# Point mutations in a minibinder against a bacterial ester cyclase

An arginine projected from a helix of the target, a bacterial ester cyclase, placing a positive charge beside a nonpolar patch of methionine, phenylalanine and isoleucine. A 75-residue minibinder was modelled against this site. All structures and outcomes described here were predicted by computation, and none was measured.

Target sequence: MSLDENREVVRLYSDELWGAGRIELIEQLFAPDFVDRHPDAIPDRPPGRKGIKHDVERVRGMFPDFAMKTEEIICEDDRAGLFWSATASQAATGKQITMSGMQIFRLRDGQIVERWSVFDRAGVMRQLGAG

Starting binder sequence: MNKYEKIYKKRFPKNTDLVRKILEAADEGDIDKLKELVKEAAGEEDGEELANLISFIILFDGDYEYFAEMLEENQ

Folding the sequences together gives this model.
């Protein structure tokens, strides 16, 4: 699998799956044995691909104006890194929330098989008036 | 009542039933219920802060525990 193919998978993940809500891409972008290394904060979050669908539907369902920007993609061997930023508006107040984060992916045959994620929770907490 | 439920009920003493519903929906991953609860919160005096809690729950996959701990640390 070429580095260009892995970069395109990550671009589609960011720009199309998250950025445009193209849920149908999940089976193209993620392997059937995909493992999300993200800690489960909700007891009922589905594992694997279904968890990805749950995440996208959760965020975009609550924030219809959710917008995600690919800041950087780096690829080496079977690994890729993504740095992203995003905005969403809180309907109750009109306040715009900005956030950023990073993922590392492991890929196999043009599909994501593992994902690790880090998010700037403290930054969002400060914007929401708790910090 | 768990530690976090106590923190939130102390923070929102006029909305304890709504707080309970929010935390239960978060524990269950019930996104549709959380969307309904943001509308219910809009009619309340503390509506903006309750909407902030729900927004954080949605963005960070039910992590109302982190939100509560940051509230306590900044008191």
């Amino acid at each position: 699998m070429s580095l260009d193919e892995n970069r395109e998978v990550v671009r589609l993940y960011s720009d199309e799956l998250w950025g445009a809500g193209r849920i149908e891409l999940i089976e193209q972008l993620f392997a059937p044995d995909f493992v999300d290394r993200h800690p489960d904060a909700i007891p009922d979050r589905p594992p694997g691909r279904k968890g990805i669908k749950h995440d996208v539907e959760r965020v975009r369902g609550m924030f219809p104006d959710f917008a995600m920007k690919t800041e950087e993609i780096i690829c080496e061997d079977d690994r890729a890194g993504l740095f992203w930023s995003a905005t969403a508006s809180q309907a109750a107040t009109g306040k715009q929330i900005t956030m950023s984060g990073m993922q590392i992916f492991r890929l196999r045959d043009g599909q994501i098989v593992e994902r690790w994620s880090v998010f700037d929770r403290a930054g969002v907490m400060r914007q929401l008036g708790a910090g | 009542m768990n530690k976090y439920e106590k923190i939130y009920k102390k923070r929102f003493p006029k909305n304890t039933d709504l707080v309970r519903k929010i935390l239960e929906a978060a524990d269950e991953g019930d996104i549709d219920k959380l969307k309904e609860l943001v509308k219910e919160a809009a009619g309340e005096e503390d509506g903006e802060e309750l909407a902030n809690l729900i927004s954080f729950i949605i963005l960070f996959d039910g992590d109302y525990e982190y939100f509560a701990e940051m509230l306590e640390e900044n008191q």

Binder helix 4 laid I58, L59 and F60 across the patch, and D61 in the following loop paired with that arginine, target R58. Binder helix 5 covered target R121 and M125. Each variant was made from, and compared with, the best design so far, termed the reference. All mutations were in the binder.

## E28Y/I58R

Following E28Y/I58R, predicted binding was greatly reduced. Binder E28 had only grazed target D44, whereas I58 had rested against target R58, M62 and F63. The variant could not be placed reliably. A positive charge beside an arginine and nonpolar side chains was a plausible cause, although the mutations were not separated.

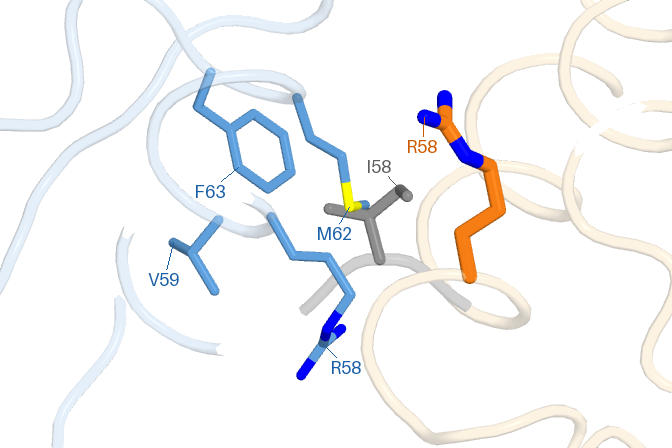
Binder I58R, with the old side chain in gray, the new one in orange, and target R58, V59, M62 and F63 in blue. Here and below, any dashes link polar atoms that lie close in one sampled model; the text counts only contacts that most of the models share.

## N52W

Introducing N52W left predicted affinity about the same, and the reference was retained. Binder N52 had hydrogen-bonded to target Q90 and the L128 backbone. The tryptophan spread over target F63, Q90, I97 and nearby residues and bonded to the K95 backbone instead. The binder shifted, and contacts from helix 3 to target R58 and M62 were lost, perhaps cancelling the benefit of the added packing.

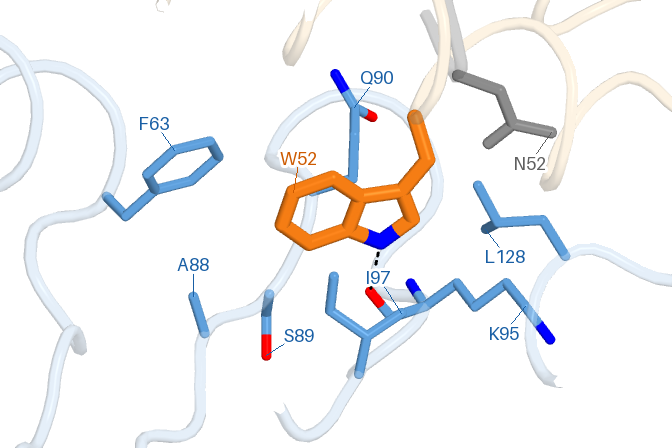
Binder N52W with target F63, Q90, K95, I97 and L128.

## F56H/N74E

The F56H/N74E variant was predicted to bind more weakly than the reference. Binder F56 had covered target M125 and L128, while N74 had no lasting contact. No dependable pose emerged, so a mismatch between polar histidine and this nonpolar surface remained an inference.

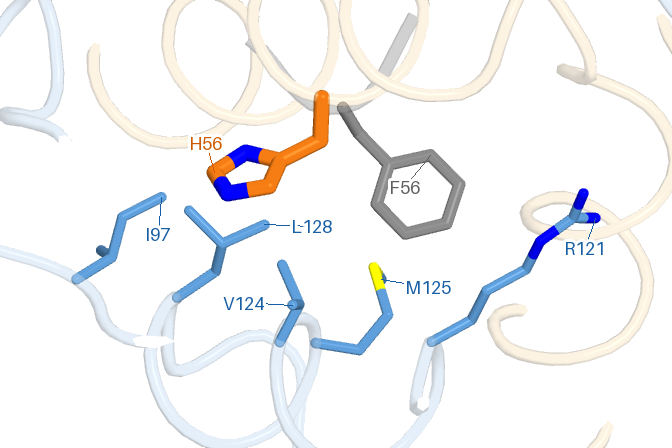
Binder F56H with target I97, R121, V124, M125 and L128.

## A26K/N74S

Computed binding strength for A26K/N74S was far lower than for the reference. Binder A26, in helix 2, had only brushed target I42, and N74 had lain outside the stable interface. The variant's placement was uncertain, and the earlier contacts did not explain the loss.

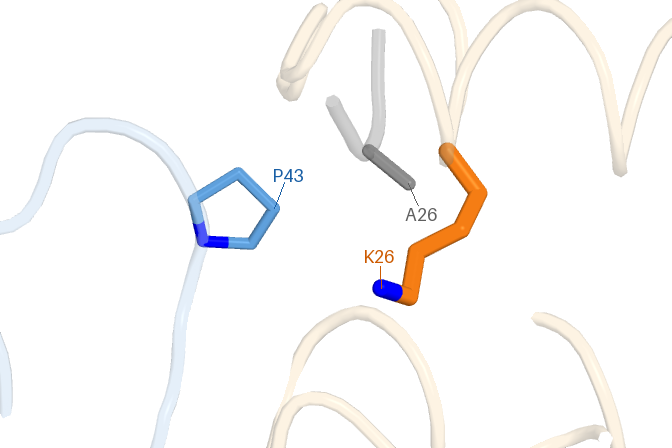
Binder A26K with target P43.

## L59H/F67Y

Following L59H/F67Y, modelled binding fell sharply. Binder L59 had nestled among target F63, I97 and M99, and binder F67 had leaned on target M125. Both mutations brought polar groups to nonpolar contacts, so either could have contributed, and no reliable complex was available to distinguish them.

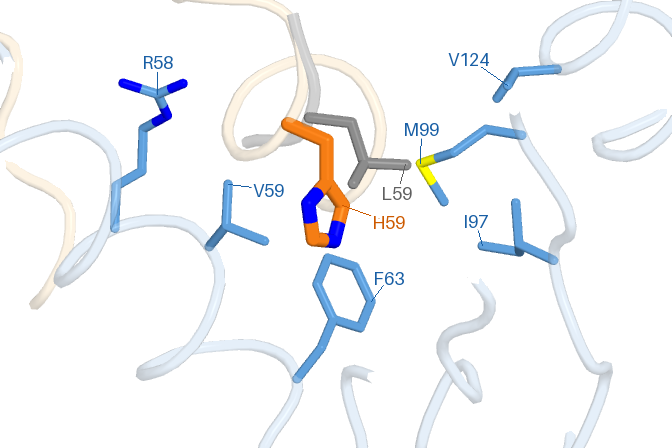
Binder L59H, overlaid on the earlier design's pose, with target R58, V59, F63, I97, M99 and V124.

## S55L/D61V

Introducing S55L/D61V lowered predicted affinity. Binder S55 had hydrogen-bonded to target Q90, and binder D61 had formed salt bridges with target R45 and R58, despite lying near the like charge of target D55. The new pose was unresolved, but neither hydrocarbon side chain could supply those polar bonds, which probably mattered.

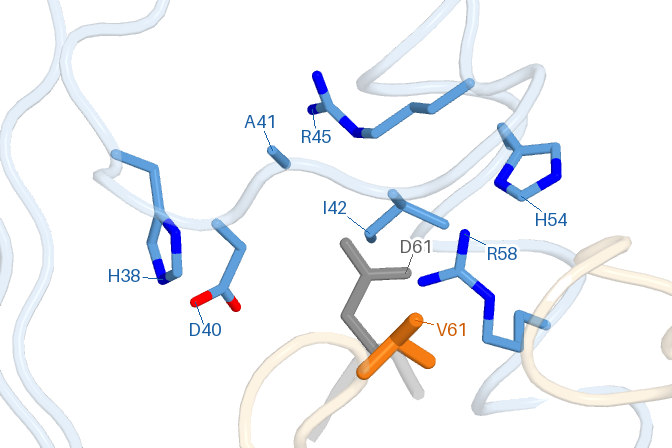
Binder D61V with target A41, I42, R45, H54 and R58.

## D63E

The D63E variant was predicted to bind about as strongly as the reference and was not adopted. The longer loop side chain preserved the salt bridge to target R121 and also reached target D40. Repulsion between the acids may have offset this extra contact.

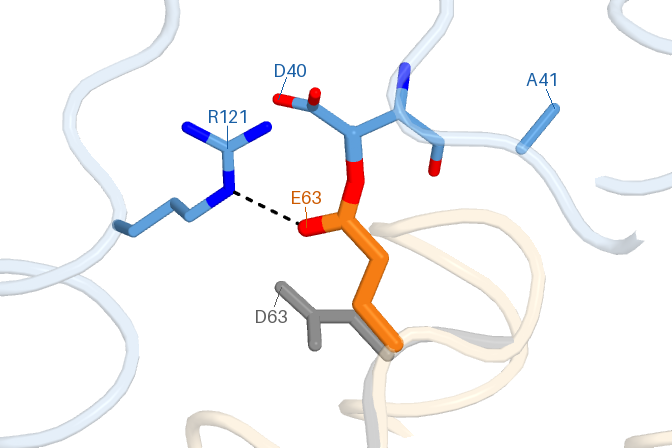
Binder D63E with target D40, A41 and R121.

## F12M/I58V

Predicted binding strength for F12M/I58V was lower than for the reference. Binder F12, in a loop, had made no persistent target contact, while I58V shortened a side chain facing target R58, M62 and F63. Without a trustworthy pose, this variant alone could not assign the loss to either mutation.

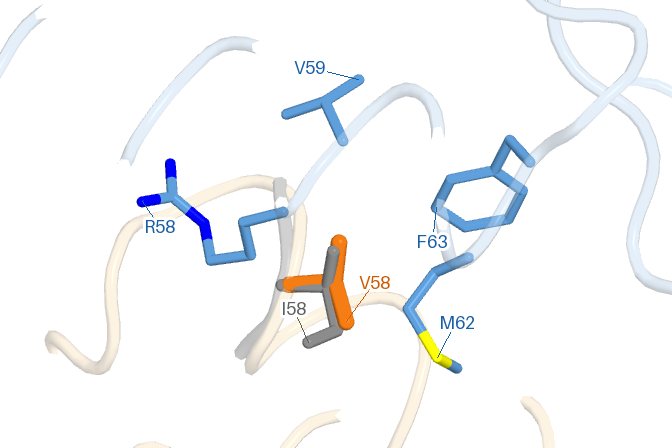
Binder I58V with target R58, V59, M62 and F63.

## N52D/L59V

Following N52D/L59V, computed binding was reduced. Aspartate lacked the amide with which binder N52 could donate a hydrogen bond to the target L128 backbone, and valine offered less reach toward target F63, I97 and M99. Both explanations were tentative because the binding geometry was uncertain.

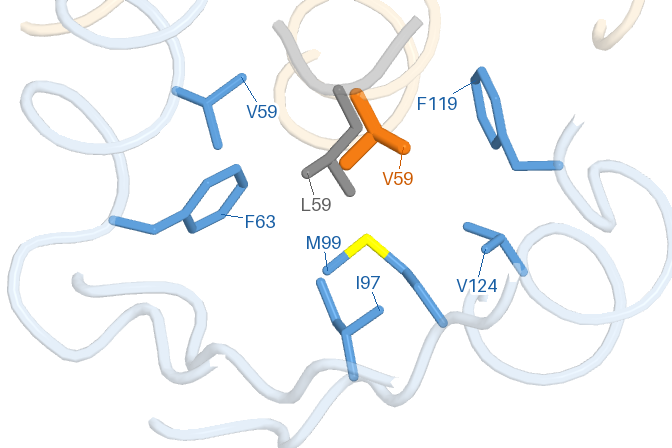
Binder L59V with target V59, F63, I97, M99, F119 and V124.

## I58V

Introducing I58V alone greatly raised predicted affinity, and this variant became the reference. Like isoleucine, valine lay against target R58, M62 and F63, with its backbone hydrogen-bonded to R58. Elsewhere, binder V38 met target Q90 and A92, while binder E48 left target T93 and binder N52 lost its bond to Q90.

The smaller side chain may have let the binder settle more comfortably, although the contacts did not account for so large a gain. The result also implicated F12M in the earlier F12M/I58V loss.

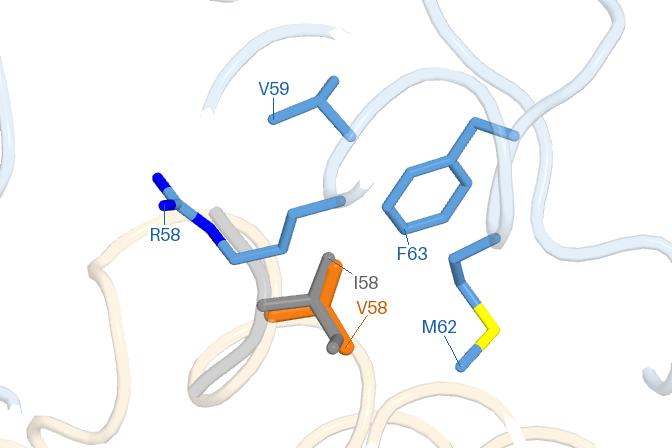
Binder I58V with target R58, V59, M62 and F63.

## F56V/M70F

The F56V/M70F variant was predicted to bind more strongly than the reference and replaced it. Binder F56 had touched target R121, M125 and L128, of which valine retained only L128. Binder F70 kept the methionine's contact with target M125 and extended to R126. Binder F60 also reached target M125, and binder N52 and the A51 backbone bonded to target Q90. Moving aromatic bulk from helix 4 to helix 5 may have improved the fit, but neither mutation was tested alone.

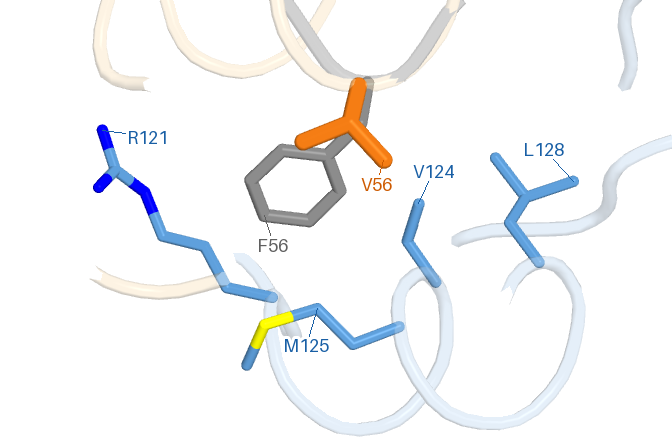
Binder F56V with target R121, V124, M125 and L128.

## F60L

Modelled binding strength for F60L was lower than for the reference. Leucine met the same target residues as phenylalanine, namely F119, R121, V124 and M125. The broad aromatic ring presumably fitted this surface better, a difference that the identity of its neighbours could not reveal.

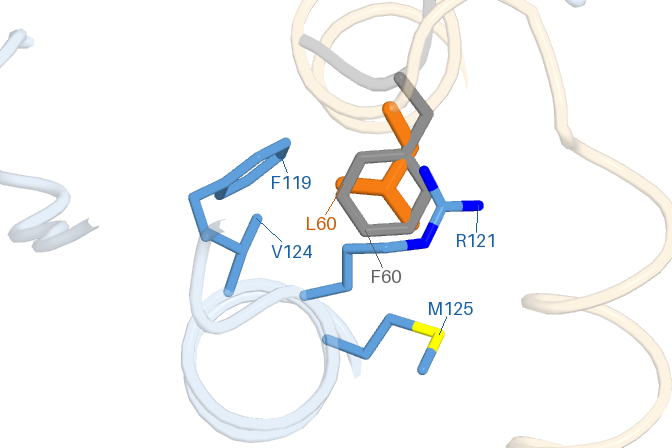
Binder F60L with target F119, R121, V124 and M125.

## N52T

Following N52T, predicted binding was greatly reduced. Threonine still bonded to target Q90 and touched L128, but lost the hydrogen bond to the L128 backbone. Binder V56 and F67 also parted from target L128, and binder A51 from target Q90. Asparagine and the earlier, tolerated tryptophan had both bonded to target backbone, suggesting that this position needed a donor able to reach it.

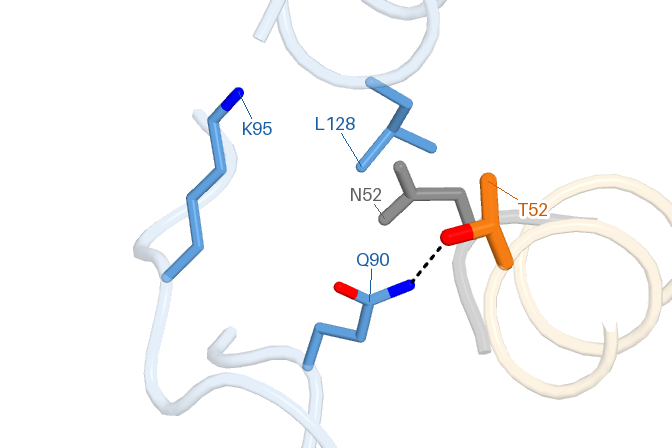
Binder N52T with target Q90, K95 and L128.

## V58S/L71K

Introducing V58S/L71K sharply lowered computed affinity. Binder V58 had sat against target R58, M62 and F63, whereas binder L71 had scarcely reached target G129. No credible pose was obtained. Serine probably sacrificed nonpolar packing, although a cost from the lysine could not be excluded.

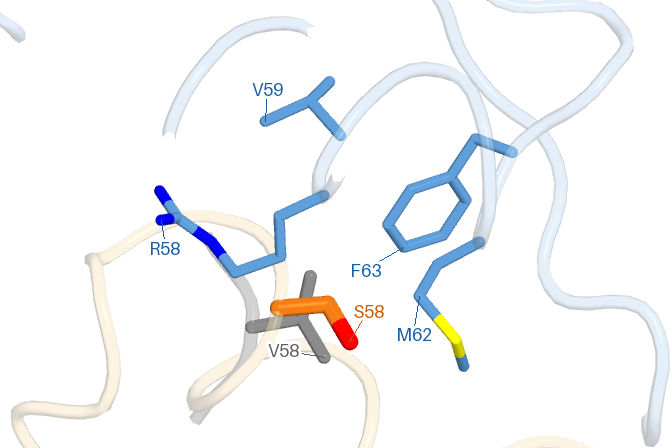
Binder V58S with target R58, V59, M62 and F63.

## V38E/Y66E

The V38E/Y66E variant was predicted to bind more strongly than the reference, and both mutations were carried forward. Binder E38 kept the valine's contact with target M62 and added hydrogen bonds to the backbone of target A91 and A92. Where binder Y66 had simply rested on target R121, E66 formed a salt bridge and also touched target M125. Either set of polar interactions could have supplied the gain.

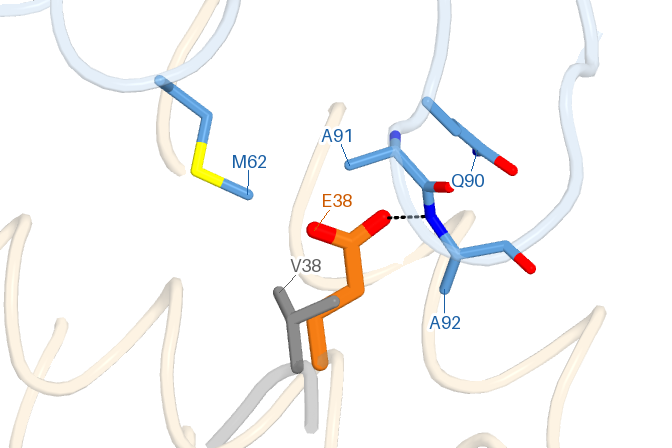
Binder V38E with target M62, Q90, A91 and A92.

## E38A

Predicted binding strength for E38A was roughly level with the reference, which was kept. Alanine gave up the backbone hydrogen bonds and the contact with target M62, and only skimmed target A92. Those interactions therefore seemed dispensable, pointing indirectly to Y66E as the source of the preceding gain.

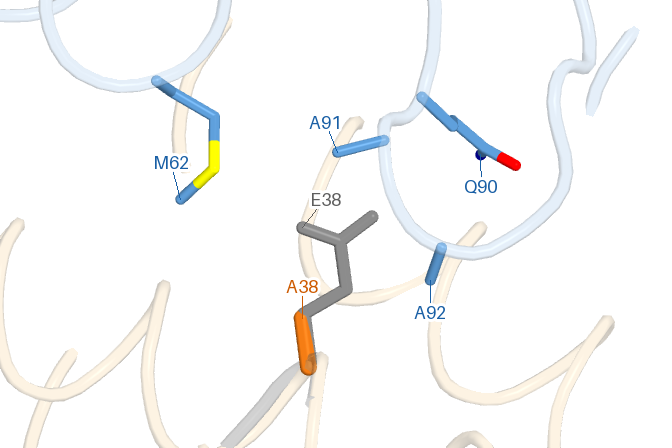
Binder E38A with target M62, Q90, A91 and A92.

## V38E/F56V/I58V/Y66E/M70F

The best design overall carried these accumulated mutations. It was predicted to bind far more strongly than the starting binder, with a confidently modelled interface.

Final binder sequence: MNKYEKIYKKRFPKNTDLVRKILEAADEGDIDKLKELEKEAAGEEDGEELANLISVIVLFDGDYEEFAEFLEENQ

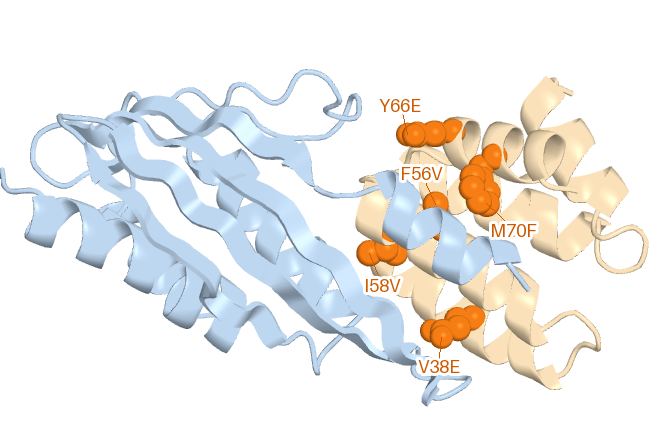
The final complex, with the target in pale blue, the binder in pale orange, and side chains that differ from the start as orange spheres.

## What the predictions favored

The predictions favored a nonpolar centre on binder helix 4: compact valine at 58 against target R58, M62 and F63, leucine at 59 against target F63, I97 and M99, and an aromatic ring at 60 beside target F119. A small residue at binder 56 combined with phenylalanine at 70 suited the surface around target M125 and L128.

Around this centre, the preferred design had a hydrogen-bond donor at binder 52 that reached target backbone, serine at 55 bonded to target Q90, and acids facing the target arginines, at binder 61 for R58 and at 63 and 66 for R121. Binder position 63 accepted either acid, and 38 accepted glutamate or alanine.

The clearest changes to avoid were N52T and F60L. Polar or charged replacements at binder 56, 58 and 59 were also disfavored, as were nonpolar replacements at 55 and 61, although this evidence came only from paired mutations. Losses with F12M/I58V and A26K/N74S suggested that even positions with little target contact could not be changed freely.